Nanobody variants against a Streptomyces ASCH domain-containing protein

The target is an ASCH domain-containing protein from Streptomyces.

Target sequence: MWPRVNGMRALELGTIGEMRERLNALVLAGRKTATTGLLAEYVEETEGLEFEGERLALLGNDGDCVATIEITGVELTSFGGVTWEHATAEGEGDRSLDEWRTGHRRFWEDIGTPVDEDTPLVCLRFRLSSPCAGT

Starting nanobody, numbered sequentially along the chain: QLQLVESGGGLVQAGGSLRLSCTASGFSKTMGWFRQGPGKEREFVASIFWDYGRTYYADSVKGRFTISRDNAKNTLYLQMNSLKSEDTAVYYCAASERFSFSHEALFAYWGKGTRVTVSS

Predicted starting complex, target first:
Amino acid sequence: MWPRVNGMRALELGTIGEMRERLNALVLAGRKTATTGLLAEYVEETEGLEFEGERLALLGNDGDCVATIEITGVELTSFGGVTWEHATAEGEGDRSLDEWRTGHRRFWEDIGTPVDEDTPLVCLRFRLSSPCAGT
Amino acid sequence: QLQLVESGGGLVQAGGSLRLSCTASGFSKTMGWFRQGPGKEREFVASIFWDYGRTYYADSVKGRFTISRDNAKNTLYLQMNSLKSEDTAVYYCAASERFSFSHEALFAYWGKGTRVTVSS
């Protein structure tokens, strides 16, 4: 079961450090409106995949909520089946689908979860929503 | 309102096979089978992401049961092989409007169930 922050499931982009800071900045700037996860990571999540209208807490490096996002779409695909539309919505500066695949294959290999063309992925679309709830 | 009608239950010898069917009146993202044995809580058996064909199984049935679907007939199946006495239960077809694996609370629509009895 994934962490909850302010009653919402957390969204943790990339790895802790400079990657997370950069990816979060893309979301806050409105340039990143999609993210991609491994379906295998959902097996122990009791609420299943994200759903349209769900609000998530975008986490910073210290575990604080830096923004709230709202899910606008949820699709499954294989790693080999990712579309250029999705890769572009991720806002990470990839110049081609091959560049997106190269970067993401490397990322997943580096964190110990290597992928192949048939690996099932969860493709999320989202938009920035209201600020994180202050208490 | 999504309606689900199960069929195919019955009495079968241990080691035997049985195939359950569930006809659905509409679309859902996830369909699955749950079962309730005598004196037990209802438990997950298997699920499938309808449009994607992706399946998930309880550990107790892996390798023996196969969930499948026929999109043209809007029908879900459960092929049960190598049946054991502990498989004796009422089997329920269930559907979710969300992508869910095994969590009963996410399934909003339920059939009335079909009884399976495995004799030793």

All structures here are computed rather than measured, so every effect on binding should be read as a prediction.

The first trial changes F to Y at position 99 of the binder and is predicted to strengthen binding. Both residues form a backbone-to-backbone hydrogen bond with target L49 and pack against it, but Y99 gives up the contacts with target V74 and L76. The contacts do not explain the gain. This variant becomes the working design.

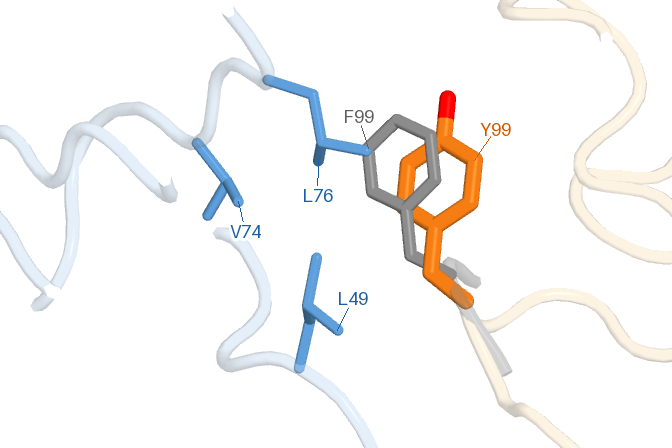
F to Y at position 99, with the old side chain in gray, the new one in orange, and target L49, V74 and L76 in blue. Only one of the repeated predictions is pictured each time, with dashes for its possible hydrogen bonds; the discussion ignores those that don't recur across predictions.

Trial 2 combines Y to F at position 52, R to Y at position 54 and H to K at position 103, and is predicted to be beneficial. Without its hydroxyl, residue 52 loses a hydrogen bond to the target L76 backbone, but still rests on L76 and adds T77 and P120. Y54 keeps the arginine's contact with target L39 but not P120. K103 trades the histidine's hydrogen bonds to the target V43 and E45 backbones, and its packing against E45 and T46, for a salt bridge with E47.

Elsewhere, binder R98 loses its own salt bridge to E47, Y99 regains target V74 and L76, and F101 gains target L49. Added hydrophobic packing and the new charge pair may both help, though neither is tested alone. All three mutations are carried forward.

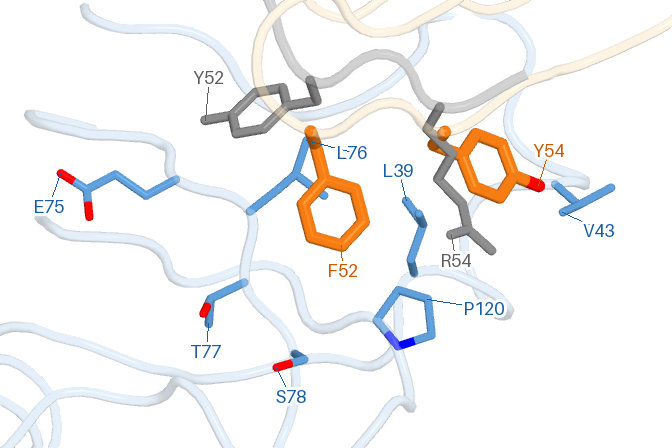
Y to F at position 52 and R to Y at position 54, near target L39, L76, T77 and P120.

In trial 3, F to L at position 52, Y to F at position 99 and F to S at position 101 are together predicted to be severely damaging. The replaced rings cover much of the site: F52 meets target L76, T77 and P120, Y99 meets L49, V74 and L76, and F101 meets Y42 and L49. The variant cannot be placed reliably on the target, so lost hydrophobic packing is only a plausible cause. The working design stands.

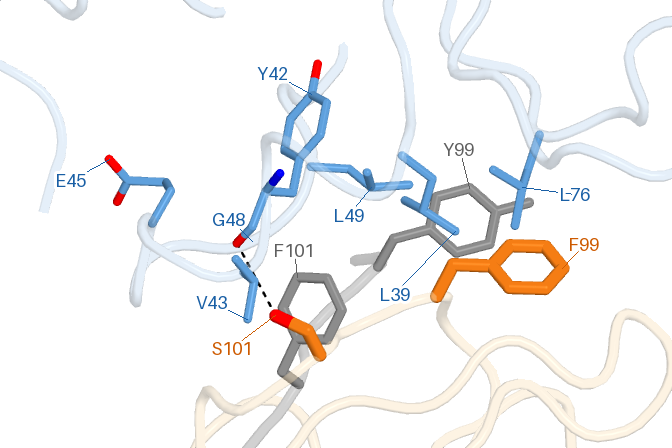
Y to F at position 99 and F to S at position 101, near target Y42, L49 and L76.

Trial 4 makes F to L at position 52 alone, which is predicted to weaken binding greatly. Leucine still touches target L76 and T77 but no longer reaches P120. Aromatic rings stack well against proline, so this position may need a broad, flat face as well as hydrophobicity. F52 is retained.

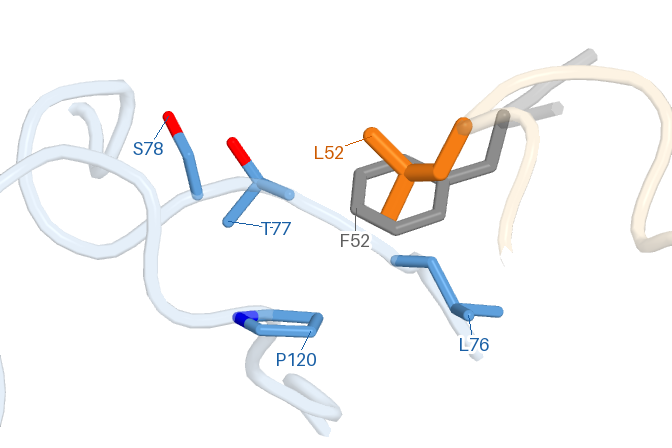
F to L at position 52, beside target L76, T77 and P120.

Trial 5 introduces F to P at position 49, F to R at position 52 and F to R at position 101, a set predicted to be highly deleterious. In the working design, binder F49 lies against target L39 and L76, and the other two rings also cover largely nonpolar surface. No dependable complex emerges for the variant. Burying arginines there is probably costly, and proline may distort the binder's strand. None of the mutations is kept.

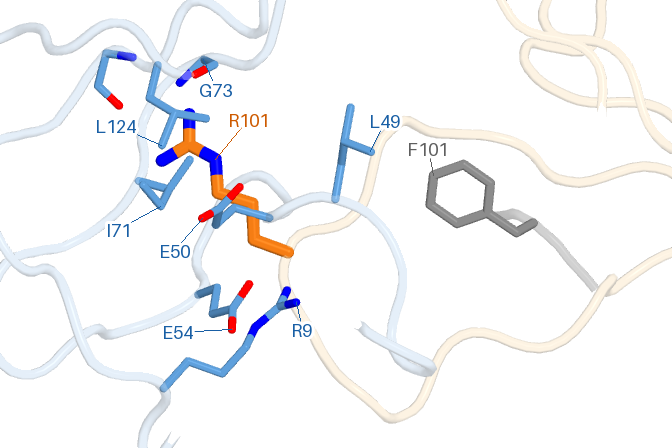
F to R at position 101, overlaid on the earlier design's pose, with target R9, L49, E50 and E54.

Trial 6, F to W at position 49, is predicted to weaken binding sharply. Tryptophan keeps target L39 and L76 and adds target L49, but binder F52 loses T77 and P120, and Y99 loses V74. The larger ring appears to disturb its neighbours' packing, and the working design keeps F49.

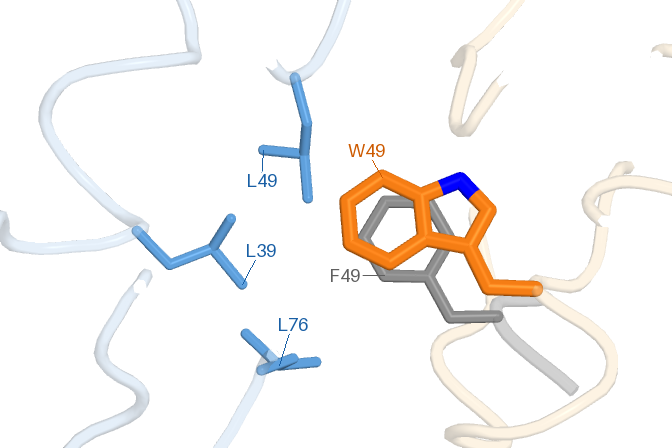
F to W at position 49, beside target L39, L49 and L76.

Trial 7 joins F to N at position 52, R to Y at position 98 and Y to F at position 99, and is predicted to be very damaging. Before the change, binder R98 hydrogen bonds to the target E47 backbone and leans on F51. The variant's binding mode is too uncertain to assign new contacts. Removing the ring at position 52 could suffice, given trial 4, but the effects cannot be separated. The set is dropped.

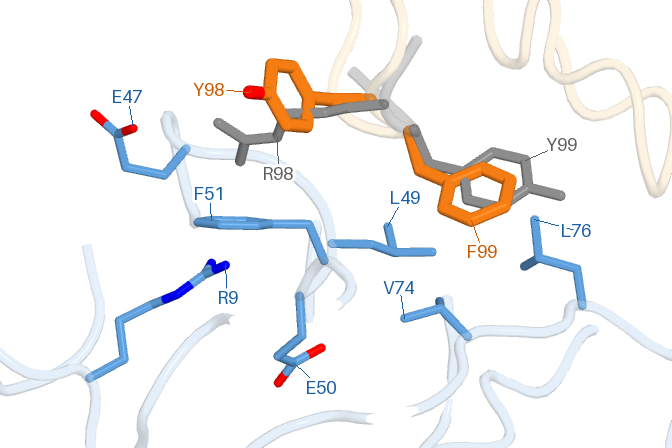
R to Y at position 98 and Y to F at position 99, overlaid on the earlier design's pose, with target E47, L49 and F51.

In trial 8, F to Y at position 101 is predicted to be strongly deleterious. The ring stays against target Y42 but exchanges L49 for G48. Target P120 passes from binder F52 to Y54, and Y99 loses target V74. One reading is that this nonpolar site accommodates a hydroxyl poorly, shifting the binder. F101 stays.

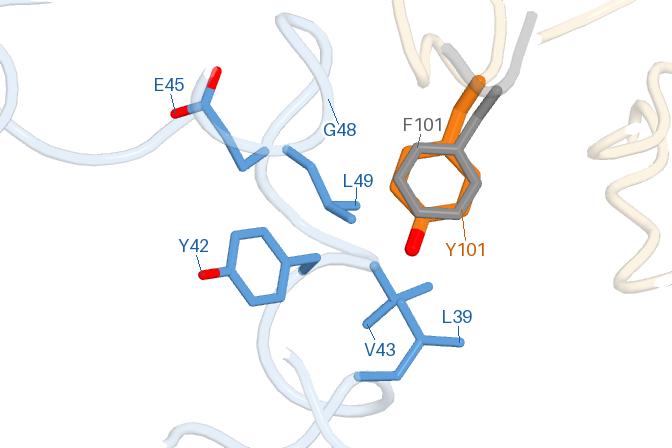
F to Y at position 101, among target Y42, G48 and L49.

Trial 9 changes F to I at position 49 and is predicted to weaken binding. The shorter, branched side chain only grazes target L39 and L76, where phenylalanine sits firmly. Binder Y54 gains target P120, but K103 loses its salt bridge with E47. Alongside trial 6, this suggests a space sized for phenylalanine, and the mutation is not adopted.

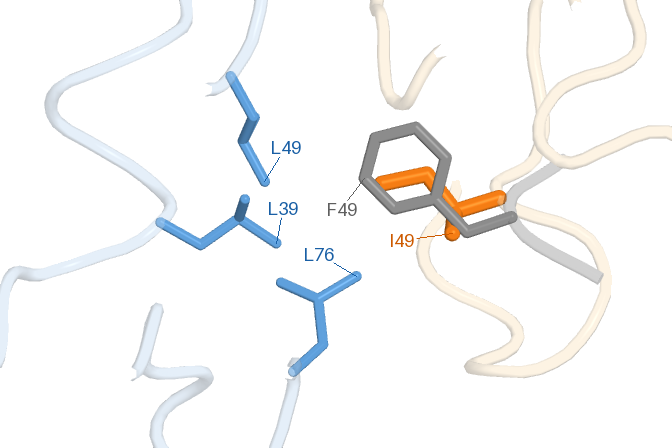
F to I at position 49, beside target L39, L49 and L76.

Trial 10 pairs Y to L at position 54 with F to W at position 101 and is predicted to be severely damaging. The original rings contact the target at L39 (Y54) and at Y42 and L49 (F101), while the variant has no reliable docking position. Tryptophan may be too bulky, or leucine a poor substitute for Y54, but neither is isolated. The working design is unchanged.

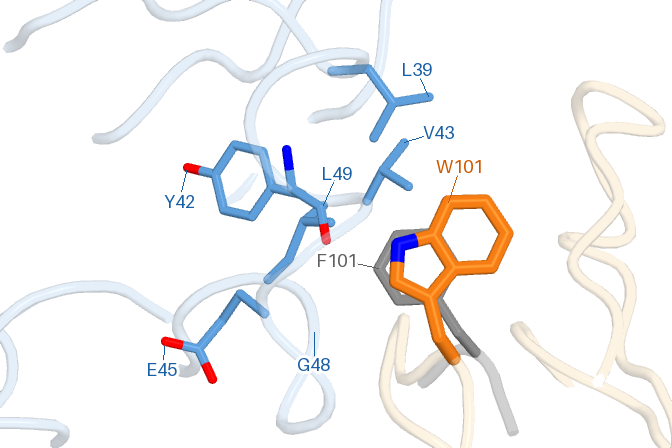
F to W at position 101, among target L39, Y42, V43 and L49.

In trial 11, F to L at position 101 is predicted to be deleterious. Leucine keeps target Y42 and trades L49 for the helix residues L39 and V43. Binder F52 moves from target T77 and P120 to E75, Y54 picks up P120, and Y99 loses V74. The penalty is smaller than for tyrosine, consistent with a site that prefers a wholly nonpolar side chain. F101 is again retained.

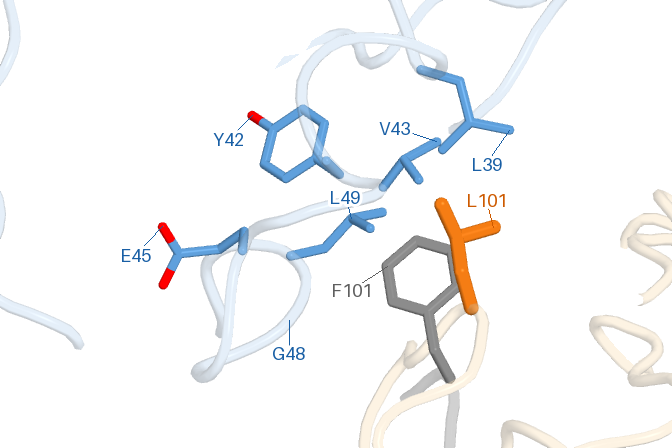
F to L at position 101, among target L39, Y42, V43 and L49.

Trial 12 combines F to I at position 52, Y to F at position 56 and Y to D at position 99, and is predicted to weaken binding greatly. Binder Y56 only brushes target V43, whereas F52 and Y99 both press against target L76. The variant's contacts cannot be modelled with confidence. Losing both rings and bringing a carboxylate near target L49, V74 and L76 are likely liabilities. The variant is set aside.

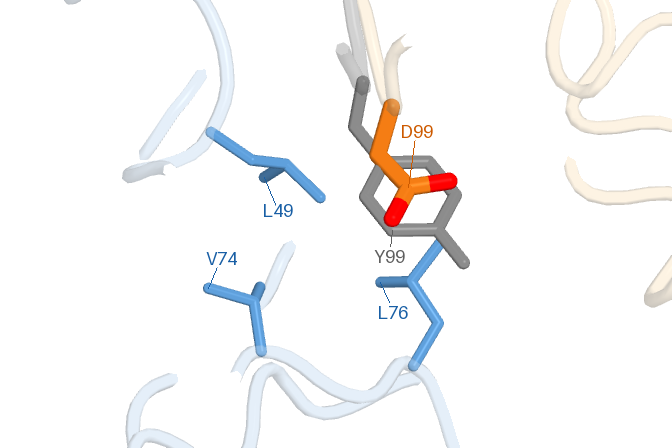
Y to D at position 99, beside target L49, V74 and L76.

Trial 13, R to N at position 98, is predicted to be damaging. Asparagine removes a positive charge close to target R9, but also loses the hydrogen bond to the E47 backbone and scarcely reaches F51. Arginine's reach seems to outweigh any repulsion, and R98 remains.

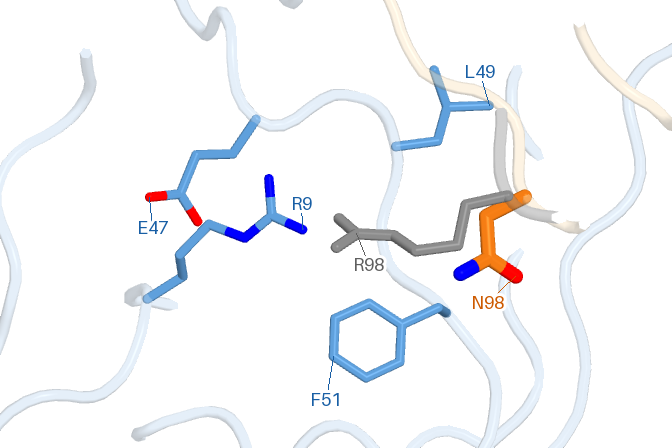
R to N at position 98, near target R9, E47 and F51.

Trial 14 pairs F to Y at position 52 with S to F at position 100 and is predicted to be advantageous. Y52 restores the hydrogen bond to the target L76 backbone and still packs against that residue, while releasing T77 and P120. F100 lightly touches the target loop at T46, E47 and G48, where serine has no consistent contact. Binder Y54 gains target L76 and P120, while Y99 loses V74 and F101 loses L49. The hydrogen bond and the wider reach of Y54 may explain the gain, but neither mutation can be credited alone. Both enter the working design.

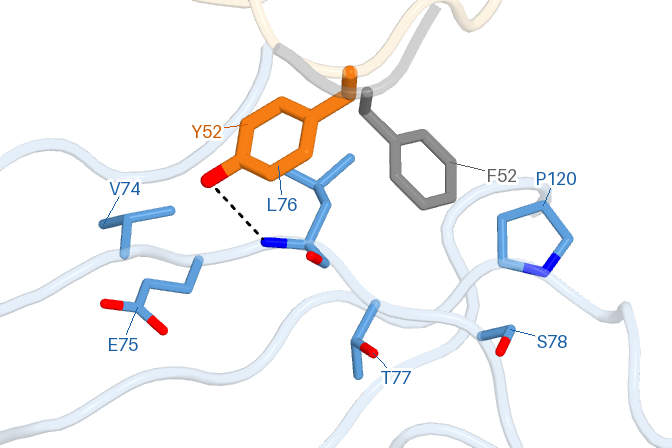
F to Y at position 52, beside target L76, T77 and P120.

Trial 15 makes Y to D at position 52, Y to F at position 54 and Y to L at position 56, and is predicted to be highly deleterious. D52 touches target L76 without the backbone hydrogen bond, and F54 keeps L39 but loses L76 and P120. L56 lacks even the faint contact with target V43, and binder F49 separates from target L49. Thinner coverage around L76 is a plausible cause. These mutations are discarded.

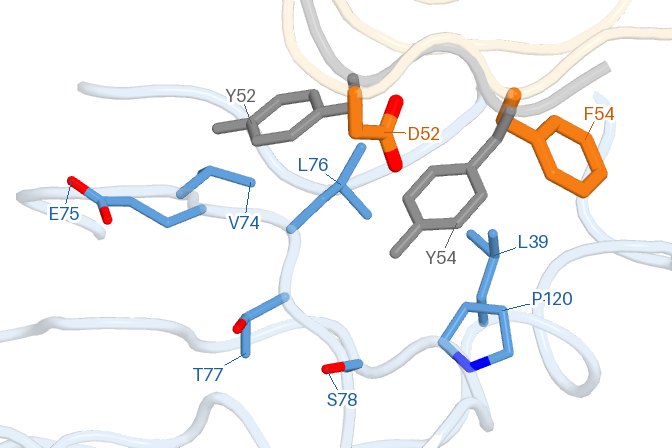
Y to D at position 52 and Y to F at position 54, near target L39, L76 and P120.

The best design overall is that of trial 14. It differs from the start by Y54, Y99, F100 and K103, has a confidently modelled interface, and is predicted to bind far more strongly.

Final sequence: QLQLVESGGGLVQAGGSLRLSCTASGFSKTMGWFRQGPGKEREFVASIFWDYGYTYYADSVKGRFTISRDNAKNTLYLQMNSLKSEDTAVYYCAASERYFFSKEALFAYWGKGTRVTVSS

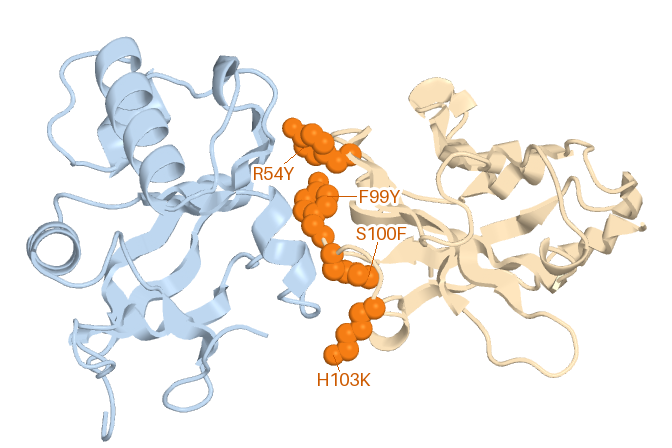
The final complex, with the target pale blue, the binder pale orange, and side chains that differ from the start as orange spheres.

The predictions favor a binder that lays aromatic rings across the target's hydrophobic surface, from helix residues L39, Y42 and V43 through loop residue L49 to strand residues L76 and P120. Binder positions 49 and 101 do best with phenylalanine. Position 52 favors an aromatic ring, with tyrosine also able to hydrogen bond to the target L76 backbone. Tyrosine is preferred to phenylalanine at position 99, whose backbone pairs with that of target L49. Near target E47, the best design uses long, basic side chains, R98 for the backbone and K103 for the carboxylate. K103, like Y54 and F100, is supported only in combination with other mutations.

The predictions argue against leucine at position 52, tryptophan or isoleucine at 49, tyrosine or leucine at 101, and asparagine at 98. Every combination that puts a charged or small polar residue in place of a ring at 52, 99 or 101 is also predicted to weaken binding greatly.